User: The target is a B30.2/SPRY domain-containing protein from Cypriniformes, and the starting design is a 64-residue minibinder.

Target: MIPSGLHKYACDLTLDPNTAHTGLVLSEENRKVTWVSERQSYPDHPDRFDECLQVLCSESLTGRCYWETEWSGEGAVISVSYKEINRKGRSADCVFGRNVNSWSLSCFGHRVTAHHNNNYTEISAAPGSCKRVAVFLDESSGSLSFYSVSDTHTLTHLHTFTHTFTQPLHAGFNLGYSLNSSVSLCHIKH

Starting design: MYEYIRRNIQYFTKKEVKFKMKKFKKKYKKNKKLKKIFEKAKKEDSEKKVKKLFKKQLKELLKQ

Structure prediction before any mutation:
């Protein structure tokens, strides 16, 4: 069962096409991102990830925000990042969870790991697949929490990052585990 | 795909690498060289050495 207090913080998020790596296709009104083999004809943009298979959402996350994602394929990385994250190249400064500007949950098969500043913690997965991930940000308290969402809509806590956030945050995704993997921003019923 | 993975191996964990190597071995099961590389990696505990074996596997896959 989803905790009743979190759905009232639901945020409508959309993917920002100006940030998407050219290997990523956005669909479903910028609510789904997929790694595809054919490069897209996106124009150059200062905000575009040019080497990392990553995309950011358009909305600044402030206050208390709740959203759910569903991924397919071998894995996906579900992230929150400062907007200032480096966009160009493939160094750790550009990769979600591998720098001081980003926090991420890597889901790969049945394995889940939490990353920040290139350090990680392995997390015991709930029974079954962790294909639907809920995220709750409480910016003022410095709490960023990840949950697995079961088929019966029960939340299982996976990890909480505690941090004093100093800049606006954006949700983001990395698709670099397998071709045709995808992440969808779920519709949340109020 | 193989080229992107090869360029970004540093961001995979040891366990993720072994998983990918097993899938590639199963996909190309007639290729005895891929099986040999995976069996060495399966026994290896060093992340650096496992990743080196994965680079070998990816190089072999690019010849396919």
């Amino acid at each position: 069962m989803i905790p009743s207090g979190l759905h009232k913080y639901a945020c409508d998020l959309t993917l920002d096409p100006n940030t998407a790596h050219t290997g990523l296709v956005l669909s479903e009104e910028n609510r789904k991102v997929t790694w595809v083999s054919e490069r897209q004809s996106y124009p150059d943009h200062p905000d575009r990830f040019d080497e990392c298979l990553q995309v950011l959402c358009s909305e600044s996350l402030t206050g208390r925000c709740y959203w759910e994602t569903e991924w397919s394929g071998e894995g996906a990385v579900i992230s929150v990042s400062y907007k200032e994250i480096n966009r160009k190249g493939r160094s750790a400064d550009c990769v979600f969870g591998r720098n001081v500007n980003s926090w991420s949950l890597s889901c790969f098969g049945h394995r889940v790991t939490a990353h920040h500043n290139n350090n990680y913690t392995e997390i015991s997965a709930a029974p079954g697949s962790c294909k639907r991930v809920a995220v709750f940000l409480d910016e003022s308290s410095g709490s960023l929490s990840f949950y697995s969402v079961s088929d019966t809509h029960t939340l299982t806590h996976l990890h909480t990052f505690t941090h004093t956030f100093t800049q606006p945050l954006h949700a983001g995704f990395n698709l670099g585990y397998s071709l045709n993997s995808s992440v969808s921003l779920c519709h949340i019923k109020h | 795909m193989y080229e992107y993975i090869r360029r970004n191996i540093q961001y995979f964990t040891k366990k993720e690498v072994k998983f990918k190597m097993k899938k590639f071995k199963k996909k190309y099961k007639k290729n005895k060289k891929l099986k040999k590389i995976f069996e060495k990696a399966k026994k290896e505990d060093s992340e650096k050495k496992v990743k080196k074996l994965f680079k070998k596997q990816l190089k072999e896959l690019l010849k396919q």

How does the binder sit?

Advisor: All structures and binding outcomes here are computed rather than measured. The binder's Met1 and its first helix lie against target Trp35, with Tyr4 also reaching target Leu53. The following loop runs past target Arg90, Val95, Arg98 and Tyr177. The second helix covers target Phe108, and its lysines form salt bridges to target Glu74 and Glu122. This is our first working design.

User: With alanine in place of Gln10 and serine in place of Phe19, how does the binder compare?

Advisor: Gln10, in the loop, only grazes target Arg90, while Phe19, in the second helix, rests on target Phe108. The mutant is predicted to bind far worse and has no reliable pose. Losing aromatic packing may hurt, but either change could be responsible.

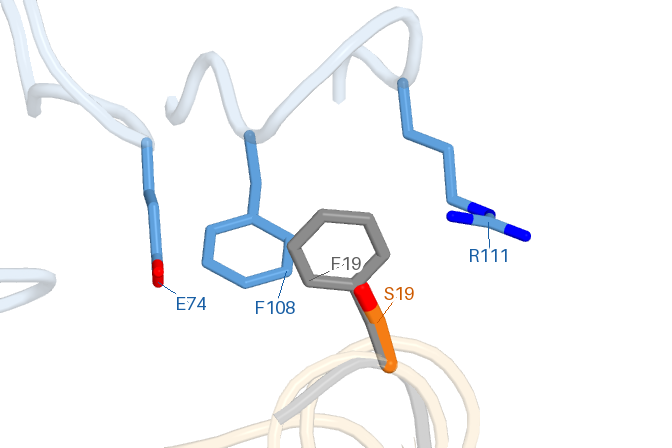
Serine (orange) in place of Phe19 (gray), overlaid on the earlier pose, with target Glu74, Phe108 and Arg111 in blue. Each close-up shows one of several predicted models, with close polar atoms joined by dashes; the text goes by what most predictions agree on, which may be fewer bonds.

User: Is the mutant with asparagine in place of Lys20 worse at binding?

Advisor: Lys20 pairs with target Glu74, leans on target Phe108 and hydrogen-bonds to the backbone of target Tyr177. Yes, predicted binding is far worse. No dependable pose emerges, plausibly because a short, neutral amide has neither lysine's reach nor its charge.

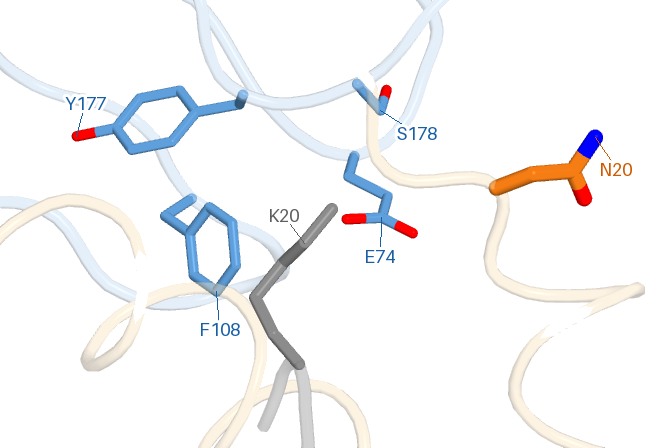
Asparagine in place of Lys20, overlaid on the earlier pose, with target Glu74, Phe108 and Tyr177.

User: Any benefit from methionine in place of Phe12 and alanine in place of Phe19?

Advisor: Phe12, in the loop, lies against target Tyr177, and Phe19 against target Phe108. The pair is a large predicted liability and leaves the binder's placement uncertain. These target rings may favor aromatic partners, though the two changes cannot be separated.

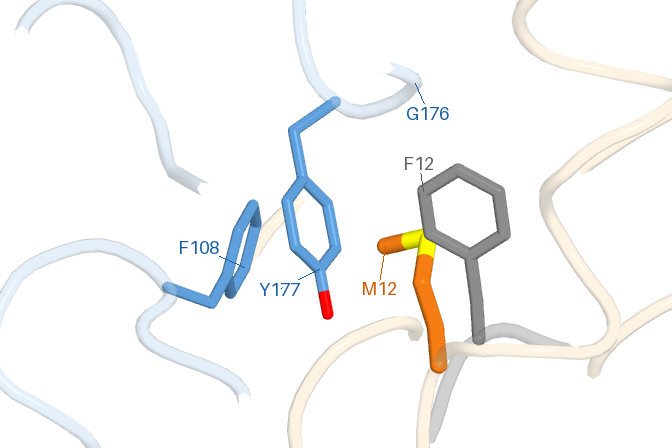
Methionine in place of Phe12, with target Phe108, Gly176 and Tyr177.

User: How does lysine in place of Gln10 compare with the working design?

Advisor: Gln10 has just that glancing contact with target Arg90, yet the mutant is predicted to bind far worse. It finds no convincing pose. A positive charge beside the arginine could be repelled.

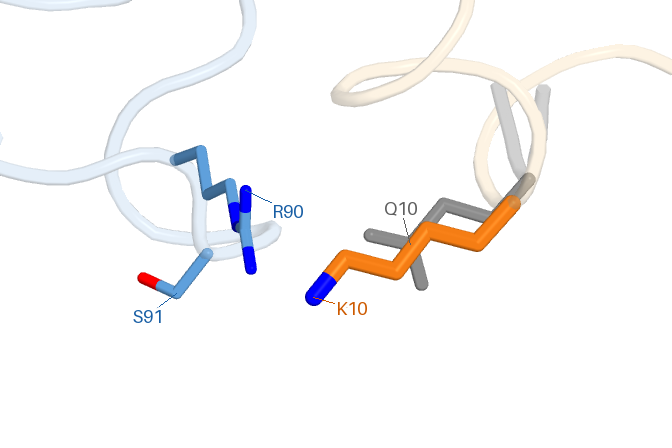
Lysine in place of Gln10, with target Arg90 and Ser91.

User: Is binding worse with valine in place of Tyr11 and tyrosine in place of Phe19?

Advisor: Tyr11, in the loop, hydrogen-bonds to the target backbone at Arg90 and Ala92 and lies against target Ala92, Val95 and Arg98. Phe19 meets target Phe108. No, predicted binding is comparable, and the working design stays. The pose shifts: Val11 touches target Tyr177 and bonds to it through its own backbone, while Tyr19 keeps the ring contact. Met1 leaves target Trp35, but Asn8 gains target Leu53, so gains may offset losses.

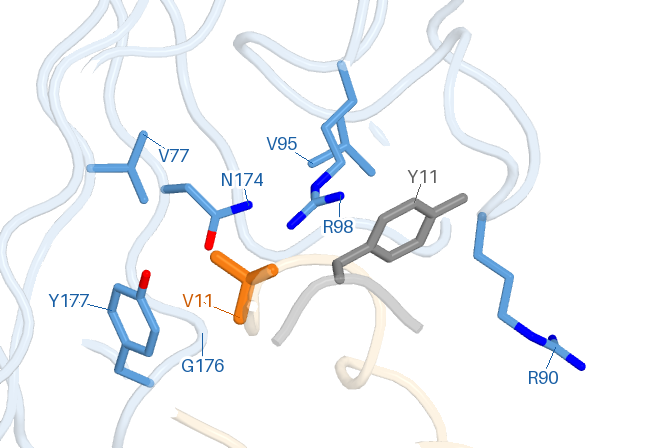
Valine in place of Tyr11, with target Arg90, Val95, Arg98 and Tyr177.

User: Does asparagine in place of Gln10 bring any benefit?

Advisor: Gln10 brushes target Arg90, and shortening it is a predicted liability, with no trustworthy pose. Asparagine is neutral, so repulsion cannot explain both losses at this position. The sparse contacts leave the preference for glutamine unexplained.

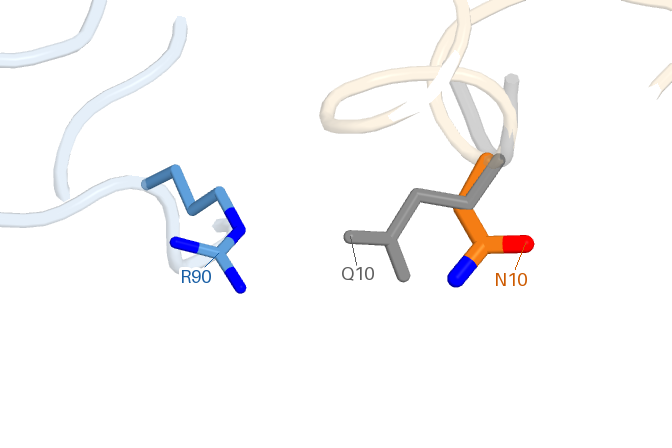
Asparagine in place of Gln10, with target Arg90.

User: With phenylalanine in place of Glu16, how does binding compare?

Advisor: Glu16, in the second helix, sits against target Phe108 and Tyr177 and hydrogen-bonds to the latter. Predicted binding is far worse, and the pose is unresolved. Despite its aromatic neighbors, this spot may need a hydrogen-bond acceptor or lack room for another ring.

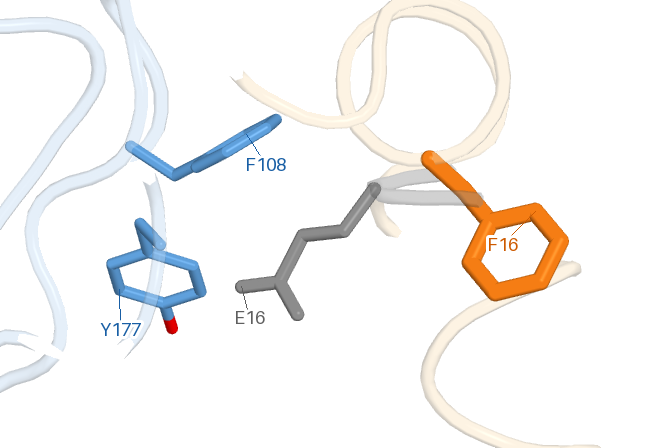
Phenylalanine in place of Glu16, overlaid on the earlier pose, with target Phe108 and Tyr177.

User: Is the mutant with isoleucine in place of Tyr4 and tyrosine in place of Phe19 worse?

Advisor: Tyr4 nestles against target Trp35, Leu53 and Gly176, hydrogen-bonding to the leucine's backbone, and Phe19 touches target Phe108. Yes, it is predicted to be far worse, with no reliable placement. Isoleucine lacks tyrosine's ring and hydroxyl, and Tyr19 is tolerated alongside Val11, so suspicion falls on position 4, although neither change is tested alone.

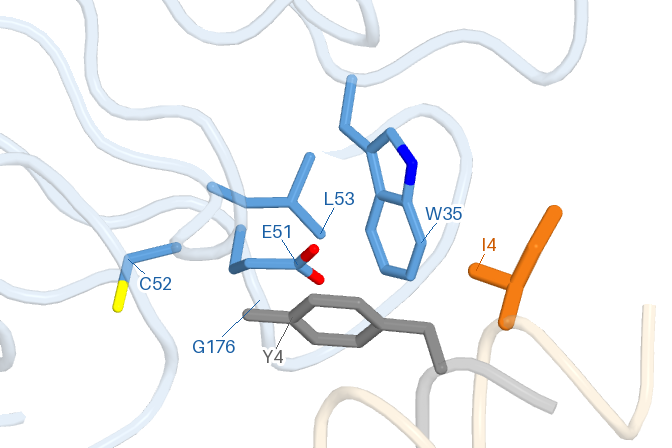
Isoleucine in place of Tyr4, with target Trp35, Leu53 and Gly176.

User: Any benefit from phenylalanine in place of Ile5 and tyrosine in place of Phe12?

Advisor: Ile5, in the first helix, scarcely reaches target Tyr177, while Phe12 rests on it. Yes, there is a large predicted benefit, and this mutant becomes the working design. Phe5 lies against target Trp35 and Tyr177, and Tyr12 meets target Gly176 and hydrogen-bonds to its backbone. Gln10 gains a bond to the backbone of target Arg90, Tyr11 trades target Ala92 for Cys52, and Tyr4 loses target Gly176. The new ring probably fills space between the target's aromatics while the hydroxyl satisfies an exposed backbone group, but the credit belongs to the pair.

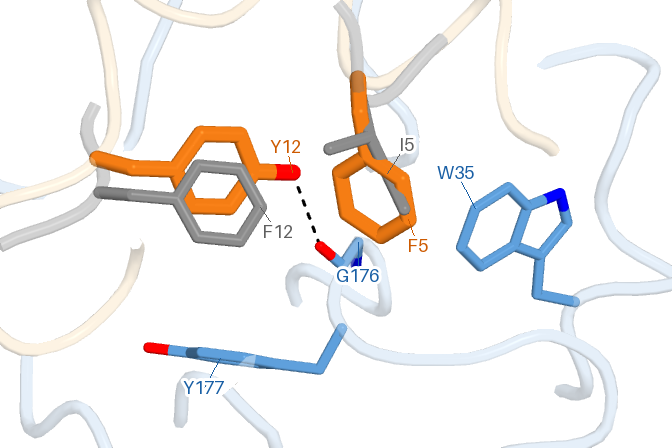
Phenylalanine in place of Ile5 and tyrosine in place of Phe12, with target Trp35, Gly176 and Tyr177.

User: How does arginine in place of Lys26 compare with this working design?

Advisor: Lys26, further along the second helix, has no lasting contact with the target. The mutant is predicted to bind worse. Arg26 has none either, but Gln10 loses its bond to target Arg90, and Tyr11 moves from target Cys52 to Ala92 and Arg98. The contacts do not explain why this distant change disturbs the loop.

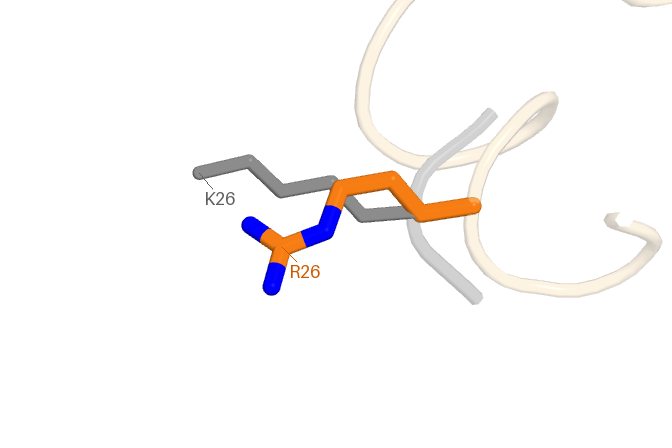
Arginine in place of Lys26, with no target residue close enough to draw.

User: Is binding worse with glutamine in place of Asn8?

Advisor: Asn8, in the first helix, only skims target Glu51 and Arg90. Yes, predicted binding is far worse, with no clear pose. The amide is retained, so the extra length may fit poorly, though such light contacts give little evidence.

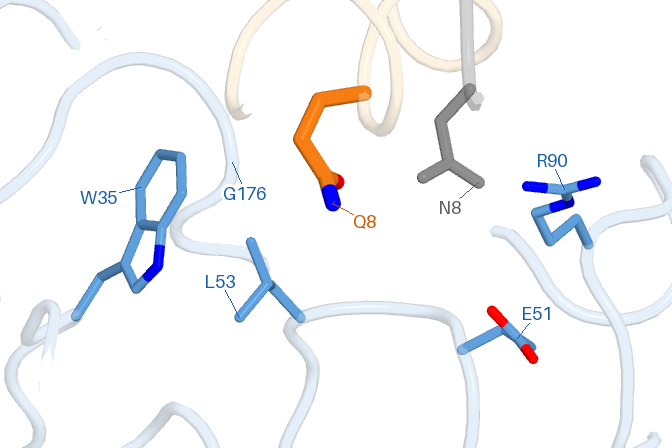
Glutamine in place of Asn8, with target Glu51, Leu53 and Arg90.

User: Is anything gained with glutamine in place of Phe5 and glutamate in place of Asn8?

Advisor: Phe5 spans target Trp35 and Tyr177, and Asn8 lies near target Glu51 and Arg90. No, the pair is a large predicted liability and leaves the pose in doubt. Lost ring packing, a longer side chain at position 8 or repulsion from target Glu51 could each contribute.

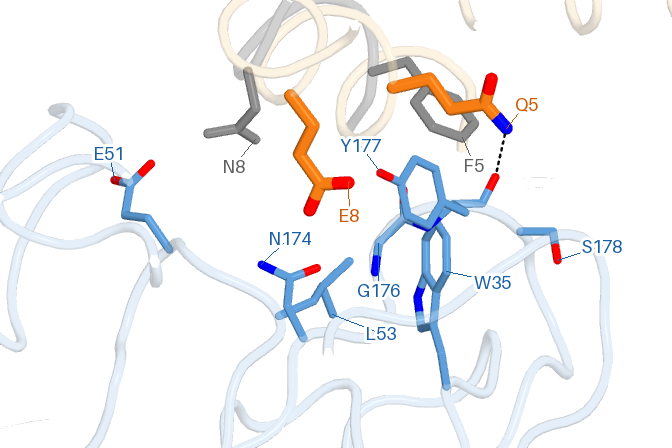
Glutamine in place of Phe5 and glutamate in place of Asn8, with target Trp35, Glu51 and Tyr177.

User: With tyrosine in place of Lys15, how does the binder fare?

Advisor: Lys15, in the second helix, touches target Phe108 and forms a salt bridge with target Glu122, close to the like-charged target Arg111. The mutant is predicted to bind worse. Tyr15 lies against target Phe108, Arg111 and Tyr120, but the salt bridge is gone, Phe5 loses target Trp35, and Gln10 loses its bond to target Arg90. The added packing apparently cannot repay those losses.

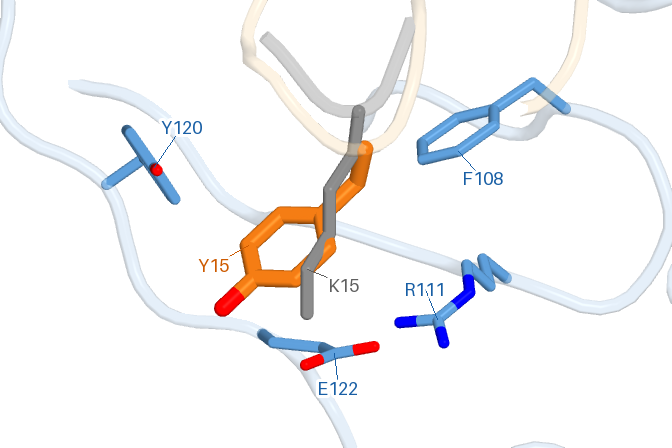
Tyrosine in place of Lys15, with target Phe108, Arg111, Tyr120 and Glu122.

User: Is the mutant with serine in place of Gln10 and arginine in place of Glu16 worse?

Advisor: Gln10 bonds to the backbone of target Arg90. Glu16 now has a salt bridge to target Arg98, besides its contacts with target Phe108 and Tyr177. Yes, predicted binding is far worse, without a credible pose. Reversing the charge beside an arginine is a likely cause, though the serine may also hurt.

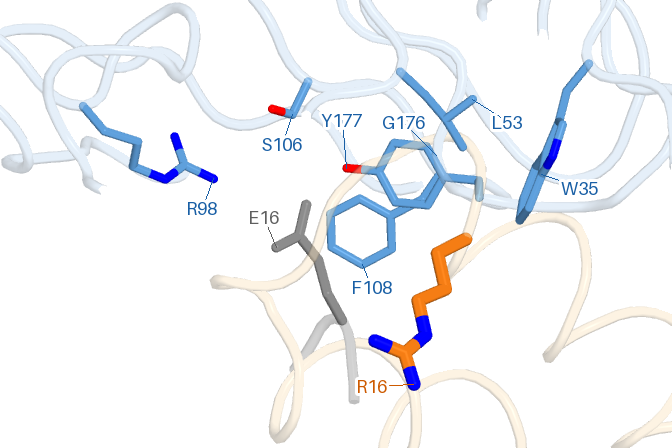
Arginine in place of Glu16, overlaid on the earlier pose, with target Arg98, Phe108 and Tyr177.

User: Any benefit from valine in place of Glu16?

Advisor: Glu16 links target Arg98, Phe108 and Tyr177, and replacing it is a large predicted liability. The binder cannot be placed reliably. Like phenylalanine, valine offers no charge or side-chain hydrogen bond, which suggests that hydrophobic contact alone is insufficient here.

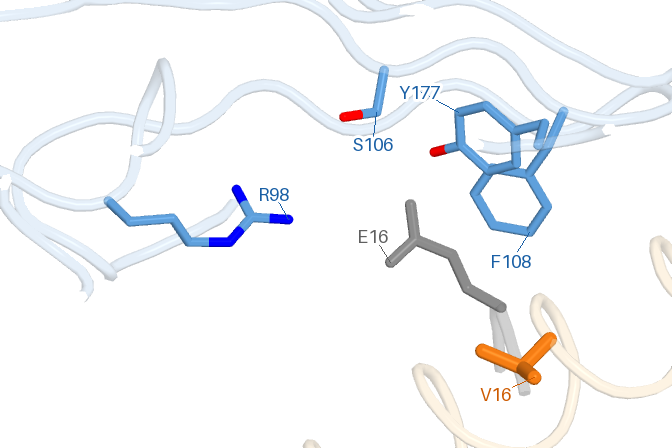
Valine in place of Glu16, overlaid on the earlier pose, with target Arg98, Phe108 and Tyr177.

User: How does asparagine in place of Tyr11 compare?

Advisor: Tyr11 now rests against target Cys52, Arg90 and Val95, and its backbone bonds to target Arg98. The mutant is predicted to bind better and becomes the working design. Asn11 keeps the contacts with target Val95 and Arg98 and adds a hydrogen bond to the backbone of target Arg90. A compact amide may suit this target loop better than a bulky ring.

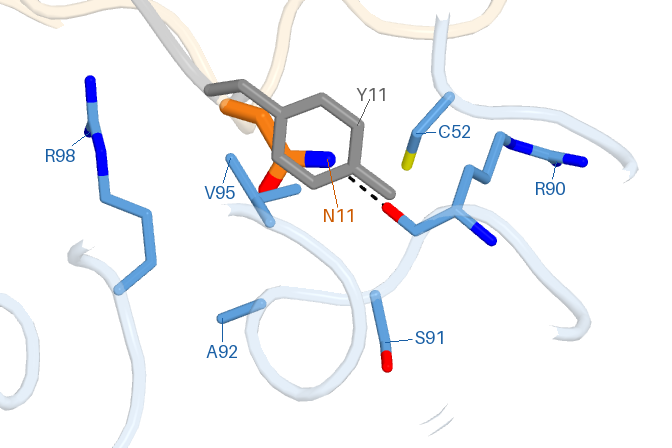
Asparagine in place of Tyr11, with target Cys52, Arg90, Val95 and Arg98.

User: Is binding worse with leucine in place of Lys15 and glutamine in place of Glu16?

Advisor: Both old residues touch target Phe108, with Lys15 paired to target Glu122 and Glu16 to target Arg98. Yes, predicted binding is worse. Leu15 meets target Phe108 and Arg111, while Gln16 stays against target Phe108 and Tyr177, bonding to the tyrosine through its own backbone. Packing survives but both salt bridges vanish, so lost charge pairing is the likely cost, at either position or both.

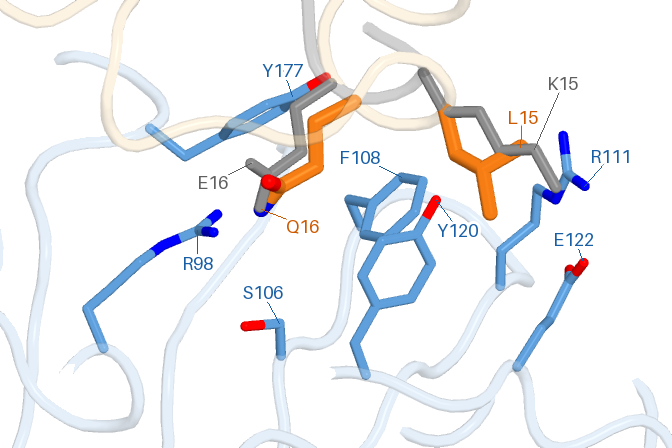
Leucine in place of Lys15 and glutamine in place of Glu16, with target Arg98, Phe108, Glu122 and Tyr177.

User: Which design comes out best overall?

Advisor: The one with phenylalanine in place of Ile5, asparagine in place of Tyr11 and tyrosine in place of Phe12. It is predicted to bind far better than the start, with a confidently modelled interface.

Final design: MYEYFRRNIQNYTKKEVKFKMKKFKKKYKKNKKLKKIFEKAKKEDSEKKVKKLFKKQLKELLKQ

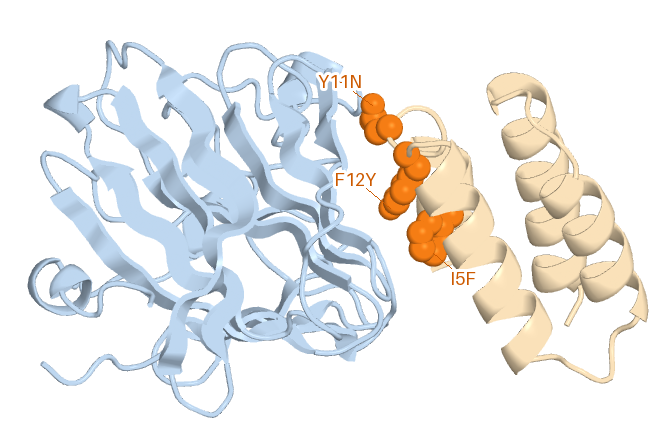
The final complex, with the target pale blue, the binder pale orange and side chains that differ from the start as orange spheres.

User: What does this target want from a binder?

Advisor: The predictions favor aromatic rings in the first helix, with Tyr4 against target Trp35 and Leu53, and Phe5 against target Trp35 and Tyr177. In the loop, they favor side chains that hydrogen-bond to the target's backbone: Asn11 to target Arg90 and Tyr12 to target Gly176. The gain from Phe5 and Tyr12 is seen only as a pair.

Along the second helix, they favor packing around target Phe108, including a ring at position 19, surrounded by complementary charges. Lys15 pairs with target Glu122, Glu16 with target Arg98 and Lys20 with target Glu74.

They argue against trading those charges for neutral or hydrophobic side chains, and against stripping the rings from positions 4, 5, 12 and 19, though the evidence on rings comes from paired changes. They also favor keeping Asn8, Gln10 and Lys26, where even conservative changes weaken predicted binding despite little or no contact with the target.